The target was 3-dehydroquinate dehydratase from Brachyspira, an enzyme of the shikimate pathway, though the sequence used may cover only one domain of the protein.

Target sequence: MIKVKNLNIGDGVPKICIPVIEKHKKDVIKYIKDIDKLPIDLIEWRADFYEDSDNNIEEISKEIKKCTSKPIIFTLRSVKEGGNLNIKSNTYDSMINIYKTIIDKKLFSIIDIELLTIKENDIKELIKLSKKENIKTILSNHDFNKTPNKLEIIHRIKKMIKLKADIAKVAYTPKKQKDVLTLLELHNEINNIPLITISMGEEGVITRLFYSVITFASAKRASAPGQIEATKLKYMIDNIYKN

The site lay toward the C-terminal end of this chain, on a set of helices and their adjoining loops. Facing it was a 71-residue minibinder with three helices.

Starting binder: MFKDLRKRLEKRIEKFDEENGDDDDDDQKLIKKLLKALLKVLDEFDGDEDKFDDALKEFKDAVKELDDSDD

Structure prediction before any mutation:
Amino acid sequence: MIKVKNLNIGDGVPKICIPVIEKHKKDVIKYIKDIDKLPIDLIEWRADFYEDSDNNIEEISKEIKKCTSKPIIFTLRSVKEGGNLNIKSNTYDSMINIYKTIIDKKLFSIIDIELLTIKENDIKELIKLSKKENIKTILSNHDFNKTPNKLEIIHRIKKMIKLKADIAKVAYTPKKQKDVLTLLELHNEINNIPLITISMGEEGVITRLFYSVITFASAKRASAPGQIEATKLKYMIDNIYKN
Amino acid sequence: MFKDLRKRLEKRIEKFDEENGDDDDDDQKLIKKLLKALLKVLDEFDGDEDKFDDALKEFKDAVKELDDSDD
């Protein structure tokens, strides 16, 4: 279990997060203010969707921070892992510098770092800096085309643990119903880190209600296949986990 | 793997019936359906693959009905 502001992640009840995917500052700010009113636990800023190059990341991040007291996950999702950030040799260092700015200025409570995209030595440095600044880290892996075999998934999660991530995240696409079972079974195999497991699409919807320490919901539009609307998701979770 | 969750769901369903009885509320009926469908998934987790697949589809349908409800 980890604590972020007043939120306990991994206490046995899935925490509801809404991703923010708006492209322009005005829309990002408006959407965050709108969803802040919903019965959700935290917000993810998918900054890979952000298109306003006119503002530096520090300035917009400070404005976002003012919109809510809820924890915010800062995420730059690569194209290879289903997002909008095209990582080339000439943009990799810029991405690392953005993470360092977020950490150094304490702009957000949580950062998402892609295990298979970012070089291992850079991951180690970002995690070390994050711990110094009391910022929690997610190491993540996504595959929008398949679910890797179970042993490979466990290997990736064990690497996230060895690198000292605070939270491990895996999100895969089921090609058969057994792939959904694979994601649920991970929680029997991995007991020493808060674990986010997502089997994407309607086929994997059970993984959005059970075991995952954070579950991702929609308000106006989904950011990933199979997301449930946040108020309906809250209702379902409350009824499942109510004493 | 699911022993604690299973016990909690069985208790929750039993208590749900005691508190709500034969309540005609559509949301209450859909929630009960969801909880029962989940219990079925847990029952078939180590069982026959075809029965697990059927239980998972039933659970997916229950979630969809709740997500689609306009009440």

Nothing here was measured: the structures were predicted, and every effect on binding reflects how a computer model judged the interface. Each mutant was built on the best design so far, the parent sequence, and compared with it. Below, residues with three-digit numbers belong to the target and all others to the binder.

The first mutant carried D53N, in the third helix, and predicted affinity rose. The aspartate had rested against the target's Q177, and the asparagine kept that contact while adding a hydrogen bond. An amide can both donate and accept hydrogen bonds, which probably made it a better partner for glutamine. N53 joined the parent sequence.

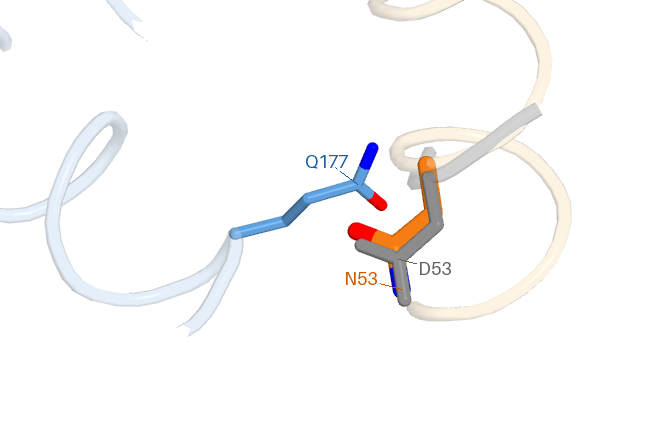
D53N beside Q177, with the old side chain in gray, the new one in orange and the target's residues in blue. In every panel, a dashed line is a polar contact in that particular model; the text goes by what most predictions agree on, which may be fewer bonds.

M1I, L9Y and E49I, made together, were predicted to bind far worse. At the N-terminus, isoleucine only grazed the target's N188, where methionine had been well seated. Y9 in the first helix gained a hydrogen bond to the backbone of I240, and I49 in the third settled against K178. Elsewhere, however, the N53 hydrogen bond disappeared, along with the K64 salt bridge to E202 and the L66 contact with Y235. Those losses may have outweighed the gains, but no single replacement could be blamed.

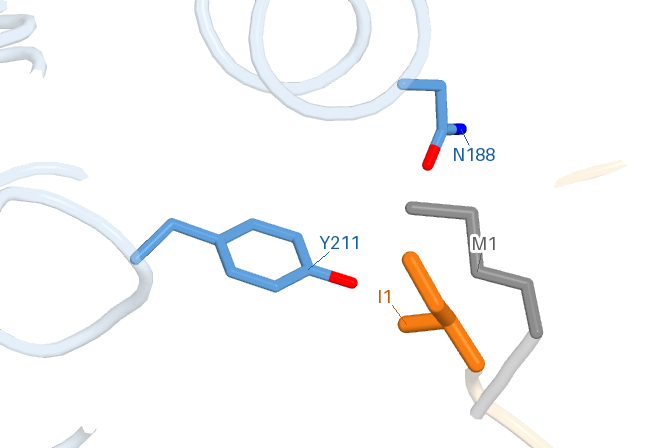
M1I with the target's N188 and Y211.

With L56S, in the third helix, the modelled interaction got much weaker. Leucine had nestled against the target's V180 and I206, whereas serine reached neither and only brushed Q177. Several other contacts shifted too. The likely cause was that a small, polar side chain left this hydrophobic patch poorly covered.

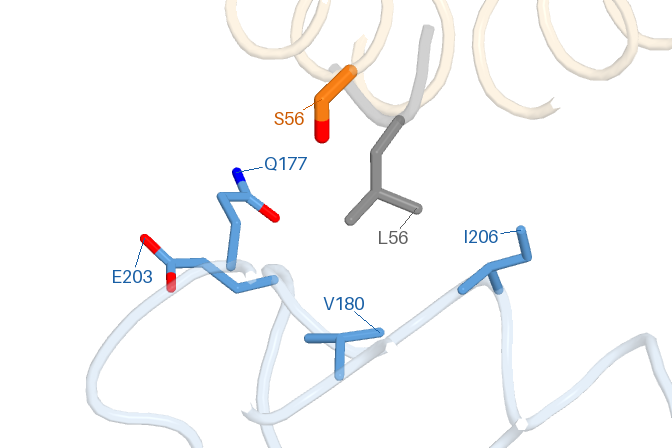
L56S among the target's Q177, V180, E203 and I206.

The pair L35I and F45L left predicted affinity about where it was. In the second helix, I35 gave up the leucine's contacts with the target's N239 and I240. In the following loop, L45 traded the phenylalanine's contacts with L181, L184 and E185 for one with V180 and a backbone hydrogen bond to Q177. Both positions stayed hydrophobic, which may explain the tolerance, and the parent sequence was kept.

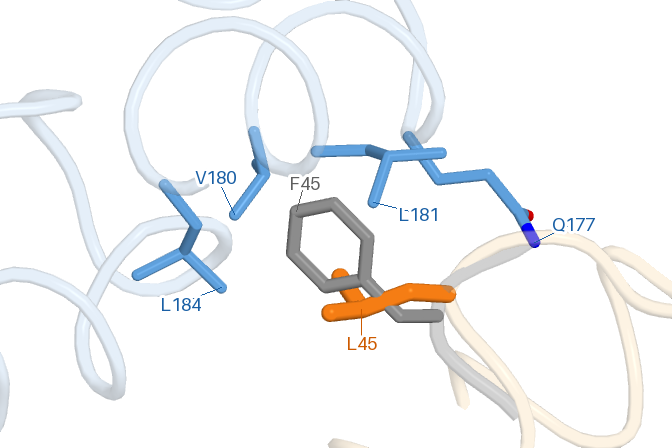
F45L near the target's Q177, V180, L181 and L184, with the old binder laid onto the new pose.

L38Q, in the middle of the second helix, underperformed badly in silico. The leucine had lain against the target's I240, and with glutamine there the binder could no longer be placed reliably. Burying a polar amide among nonpolar side chains is costly, which offered a plausible explanation.

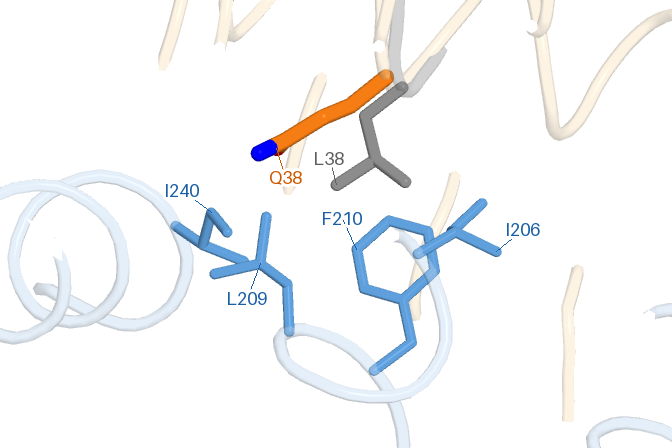
L38Q with the target's I206, L209, F210 and I240.

A mutant combining L35K, D70W and D71L ranked far lower. It too lacked a trustworthy bound structure, so its contacts could not be read. L35 had leaned on the target's N239 and I240, while the two C-terminal aspartates had only skimmed K232. Since isoleucine had been tolerated at 35, a charge beside I240 was a reasonable suspect, but so was turning an acidic tail into a greasy one.

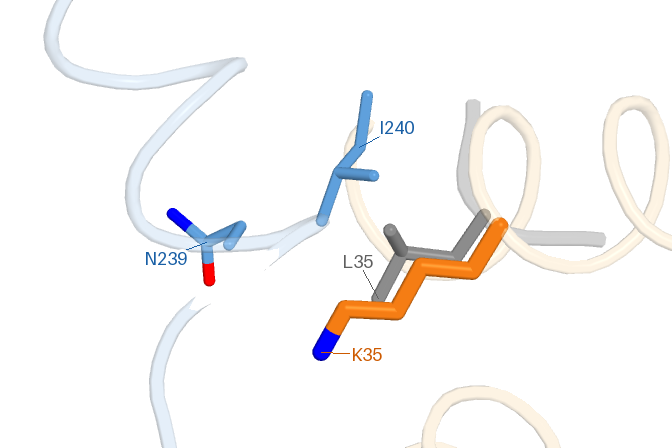
L35K next to the target's N239 and I240.

F59M with D67L, both in the third helix, made little difference to predicted binding. Methionine held on to the target's V205 and I206 but lost the ring's contact with L209. Leucine at 67 lay against K232 and M236, whereas aspartate had met I228 and hydrogen-bonded to the backbone of E229. Either both changes were mild or they offset each other, and neither was kept.

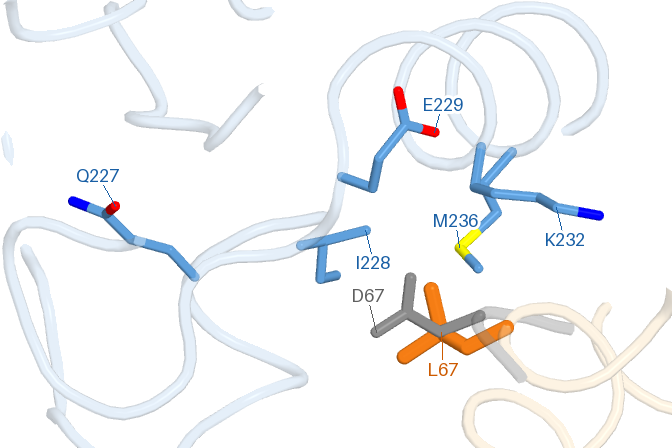
D67L with the target's Q227, I228, E229, K232 and M236.

Next came L5M and D27Q, and the modelled interaction got stronger. In the first helix, the longer, more flexible methionine kept leucine's contact with the target's F210 and also reached Y241. In the second, glutamine lay against Y235, which the shorter aspartate had hardly reached. Each replacement added contact with an aromatic residue, so either or both could have helped. Both entered the parent sequence.

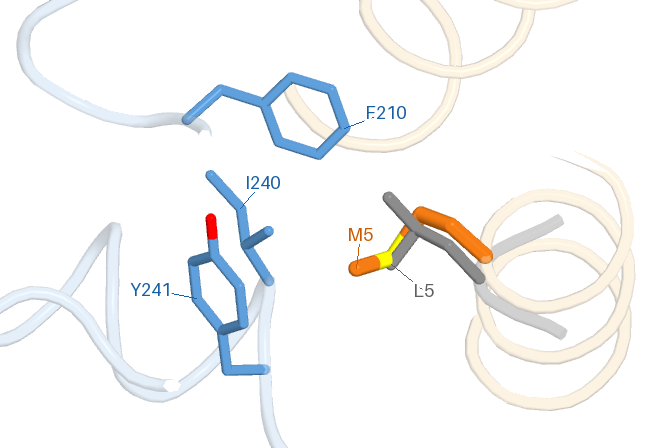
L5M with the target's F210, I240 and Y241.

When R8L, I31L and L66K were introduced together, predicted affinity fell sharply. No dependable binding mode emerged. In the parent sequence, R8 had hydrogen-bonded to the backbone of the target's Y241, I31 had touched Y235 and N239, and L66 had covered Y235 and M236. The mutant thus removed a hydrogen-bonding side chain, reshaped one hydrophobic contact and put a charge into another, and any of these could have done the damage.

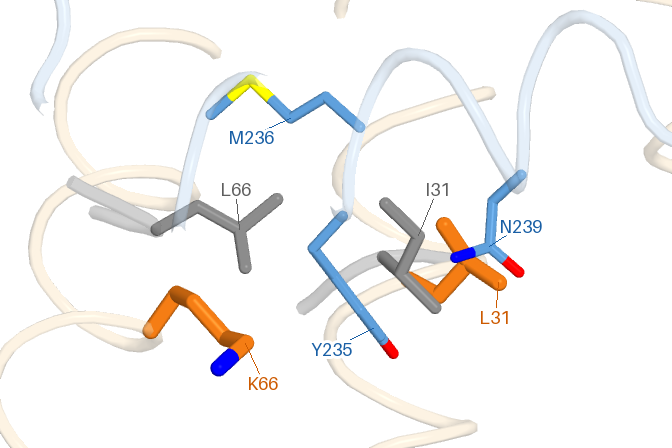
I31L and L66K near the target's Y235, M236 and N239.

M1S with D67A outperformed the parent sequence in silico. Serine exchanged methionine's packing against the target's N188 and Y211 for a backbone hydrogen bond to Y211. Alanine dropped the aspartate's contact with I228 and its hydrogen bonds to E229 and K232, staying only loosely near K232 and M236. Elsewhere, L34 gained contact with I240 and R12 with K242. The local contacts did not readily explain the improvement, though alanine does favor a helix more than aspartate does. Both replacements were carried forward.

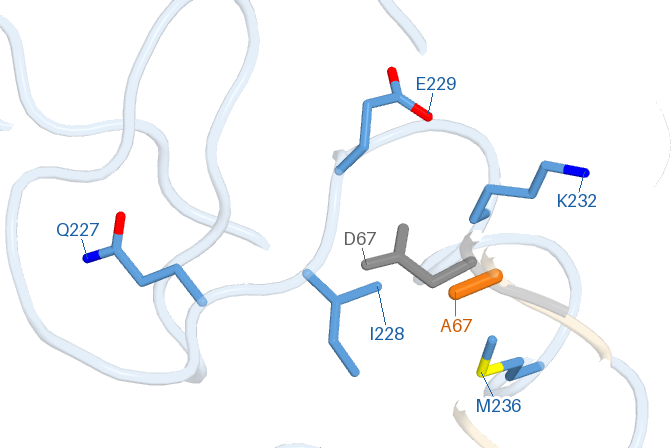
D67A with the target's Q227, I228, E229, K232 and M236.

K57D, a charge reversal in the third helix, ranked about level with the parent sequence. The aspartate formed a hydrogen bond to the target's Q177, which lysine had scarcely touched, but it also sat near the negatively charged E203. Repulsion may have cancelled the benefit of the new bond, and K57 stayed.

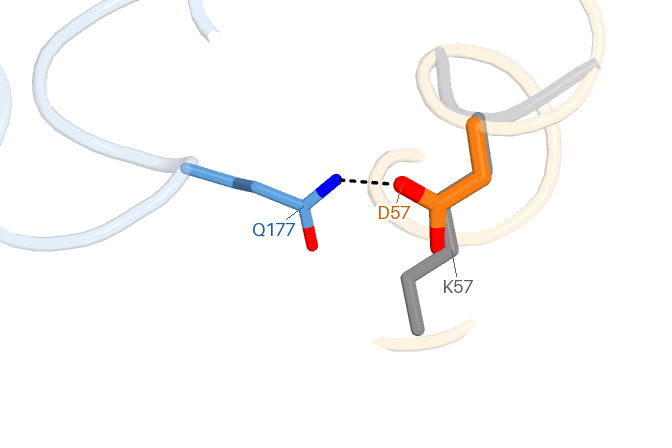
K57D beside the target's Q177.

For R8E with V41D, the modelled interaction was far weaker. The position of the binder became too uncertain to interpret. R8 had been only lightly in touch with the target's N243 in this parent sequence, while V41, in the second helix, had sat against I206. A carboxylate pressed against isoleucine seemed the likelier problem. Still, both mutants that replaced R8 had fared poorly, so the arginine could not be ruled out.

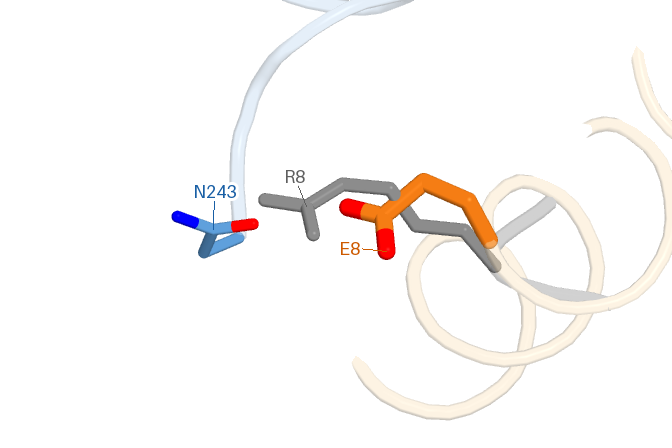
R8E near the target's N243, with the mutant laid onto the earlier design's pose.

The combination of I31M, L38A and K60V was predicted to bind better. M31 added the target's M236 to the contacts isoleucine had made with Y235 and N239. A38 retained only F210, where leucine had also reached I206 and I240. V60 gave up the lysine's salt bridge to E203 and its contact with V205, lying instead against E202 and E203. Nearby, L9 came to rest on F210, and R8 regained its hydrogen bond to the Y241 backbone.

The credit could not be divided among the replacements, and all three joined the parent sequence. Their success did suggest that glutamine's trouble at 38 had been its polarity, since the much smaller but nonpolar alanine was accepted in this company.

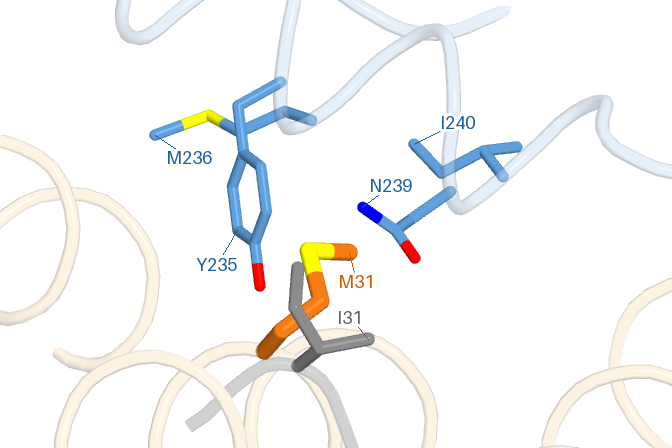
I31M with the target's Y235, M236, N239 and I240.

S1M restored the original N-terminal residue, and predicted affinity was essentially unchanged. The backbone hydrogen bond to the target's Y211 was lost, and methionine made only a glancing contact with N188. Position 1 appeared to matter little here, hinting that the earlier gain from M1S and D67A owed more to the alanine. Serine was retained.

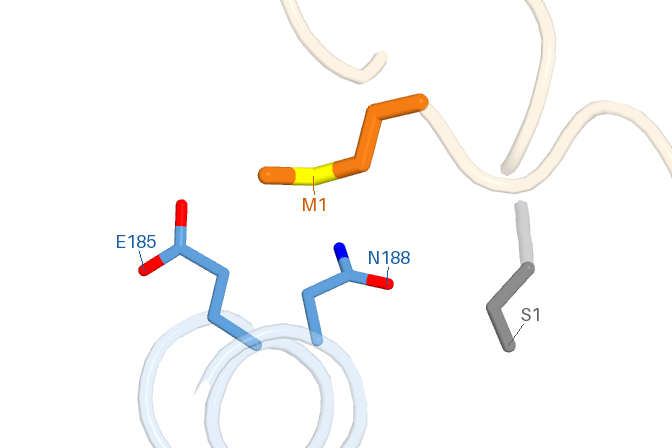
S1M near the target's E185 and N188, with the old binder laid onto the new pose.

Q28E with V63A performed much like the parent sequence in silico. In the second helix, glutamate stayed at the fringe of the target's Y235, just as glutamine had. In the third, alanine kept valine's contact with V205 but lost M236. A smaller nonpolar side chain seemed adequate at 63, though neither replacement was adopted.

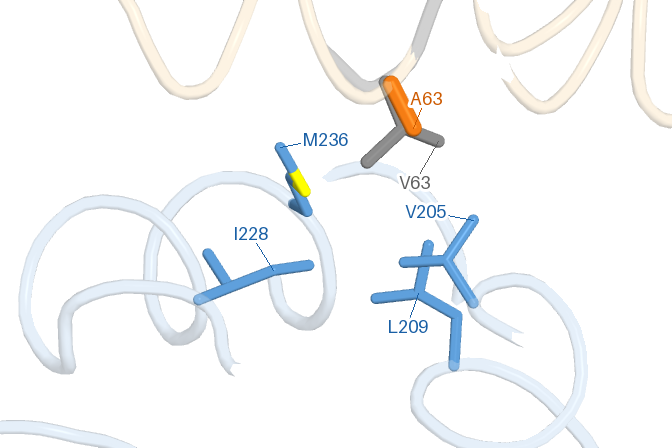
V63A with the target's V205, L209, I228 and M236.

L42V, in the second helix, was predicted to bind about equally well. Leucine had only just reached the target's Y211, and valine made no consistent contact with the target. F59 also lost its contact with F210, at no evident cost. Position 42 probably contributed little directly in this design, and the leucine remained.

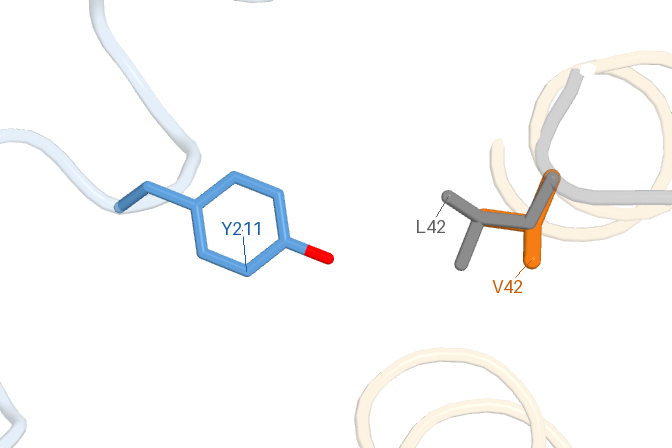
L42V near the target's Y211.

Q28E paired with K51A ranked neither clearly higher nor lower. Residue 28 again hovered at the edge of the target's Y235, and residue 51, in the third helix, had no lasting target contact as either lysine or alanine. Both probably lay too far out to matter, and the parent sequence stood.

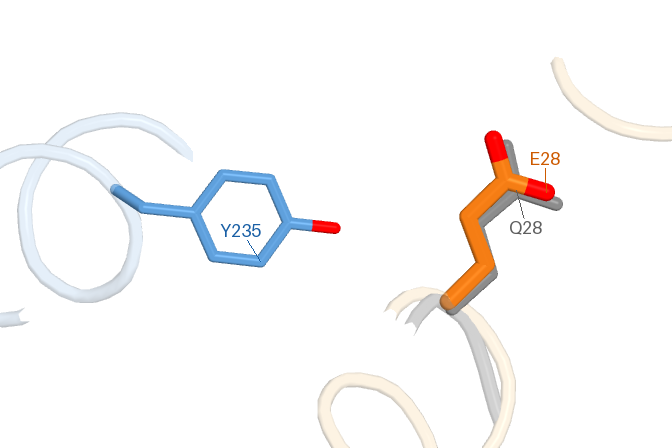
Q28E beside the target's Y235.

The best design overall was therefore the mutant that introduced I31M, L38A and K60V, which also inherited D53N, L5M, D27Q, M1S and D67A. It ranked far higher than the starting binder, and its interface was predicted with confidence.

Final binder: SFKDMRKRLEKRIEKFDEENGDDDDDQQKLMKKLLKAALKVLDEFDGDEDKFNDALKEFVDAVKELADSDD

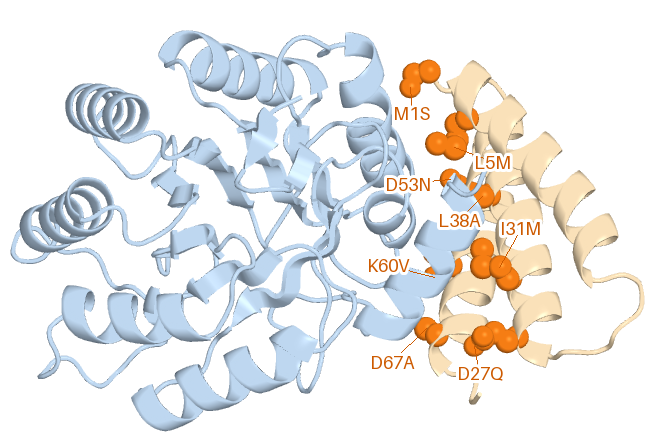
The whole final complex, with the target in pale blue, the binder in pale orange and the side chains that differ from the start as orange spheres.

Taken together, the predictions favored a broad nonpolar face on the binder. L56, V41 and F59 covered the target's patch around V180, V205 and I206, while M5, L9 and A38 met F210. The clearest requirements were a sizeable hydrophobic side chain at 56 and a nonpolar one, even a small one, at 38. M31, L34, L35 and L66 covered the stretch from Y235 to I240, and F2, F45 and F52 covered the helix bearing L181 and L184. Longer side chains that reached further, namely methionine at 5 and 31 and glutamine at 27, featured in improved designs, though never alone.

At the rim, the predictions favored a neutral amide at 53 to pair with the target's Q177, the only replacement to help by itself. The best design also held Y241 and N239 through hydrogen bonds from R8 and R12, and had alanine in place of aspartate at 67. Positions 28, 42, 51, 57 and 63 tolerated the changes tried, and position 1 accepted serine or methionine. The main thing to avoid, by these predictions, was polarity in the hydrophobic face: serine at 56 and glutamine at 38 were each very damaging alone, and charges at 35, 41 or 66, like the loss of R8, appeared only in combinations that ranked far lower.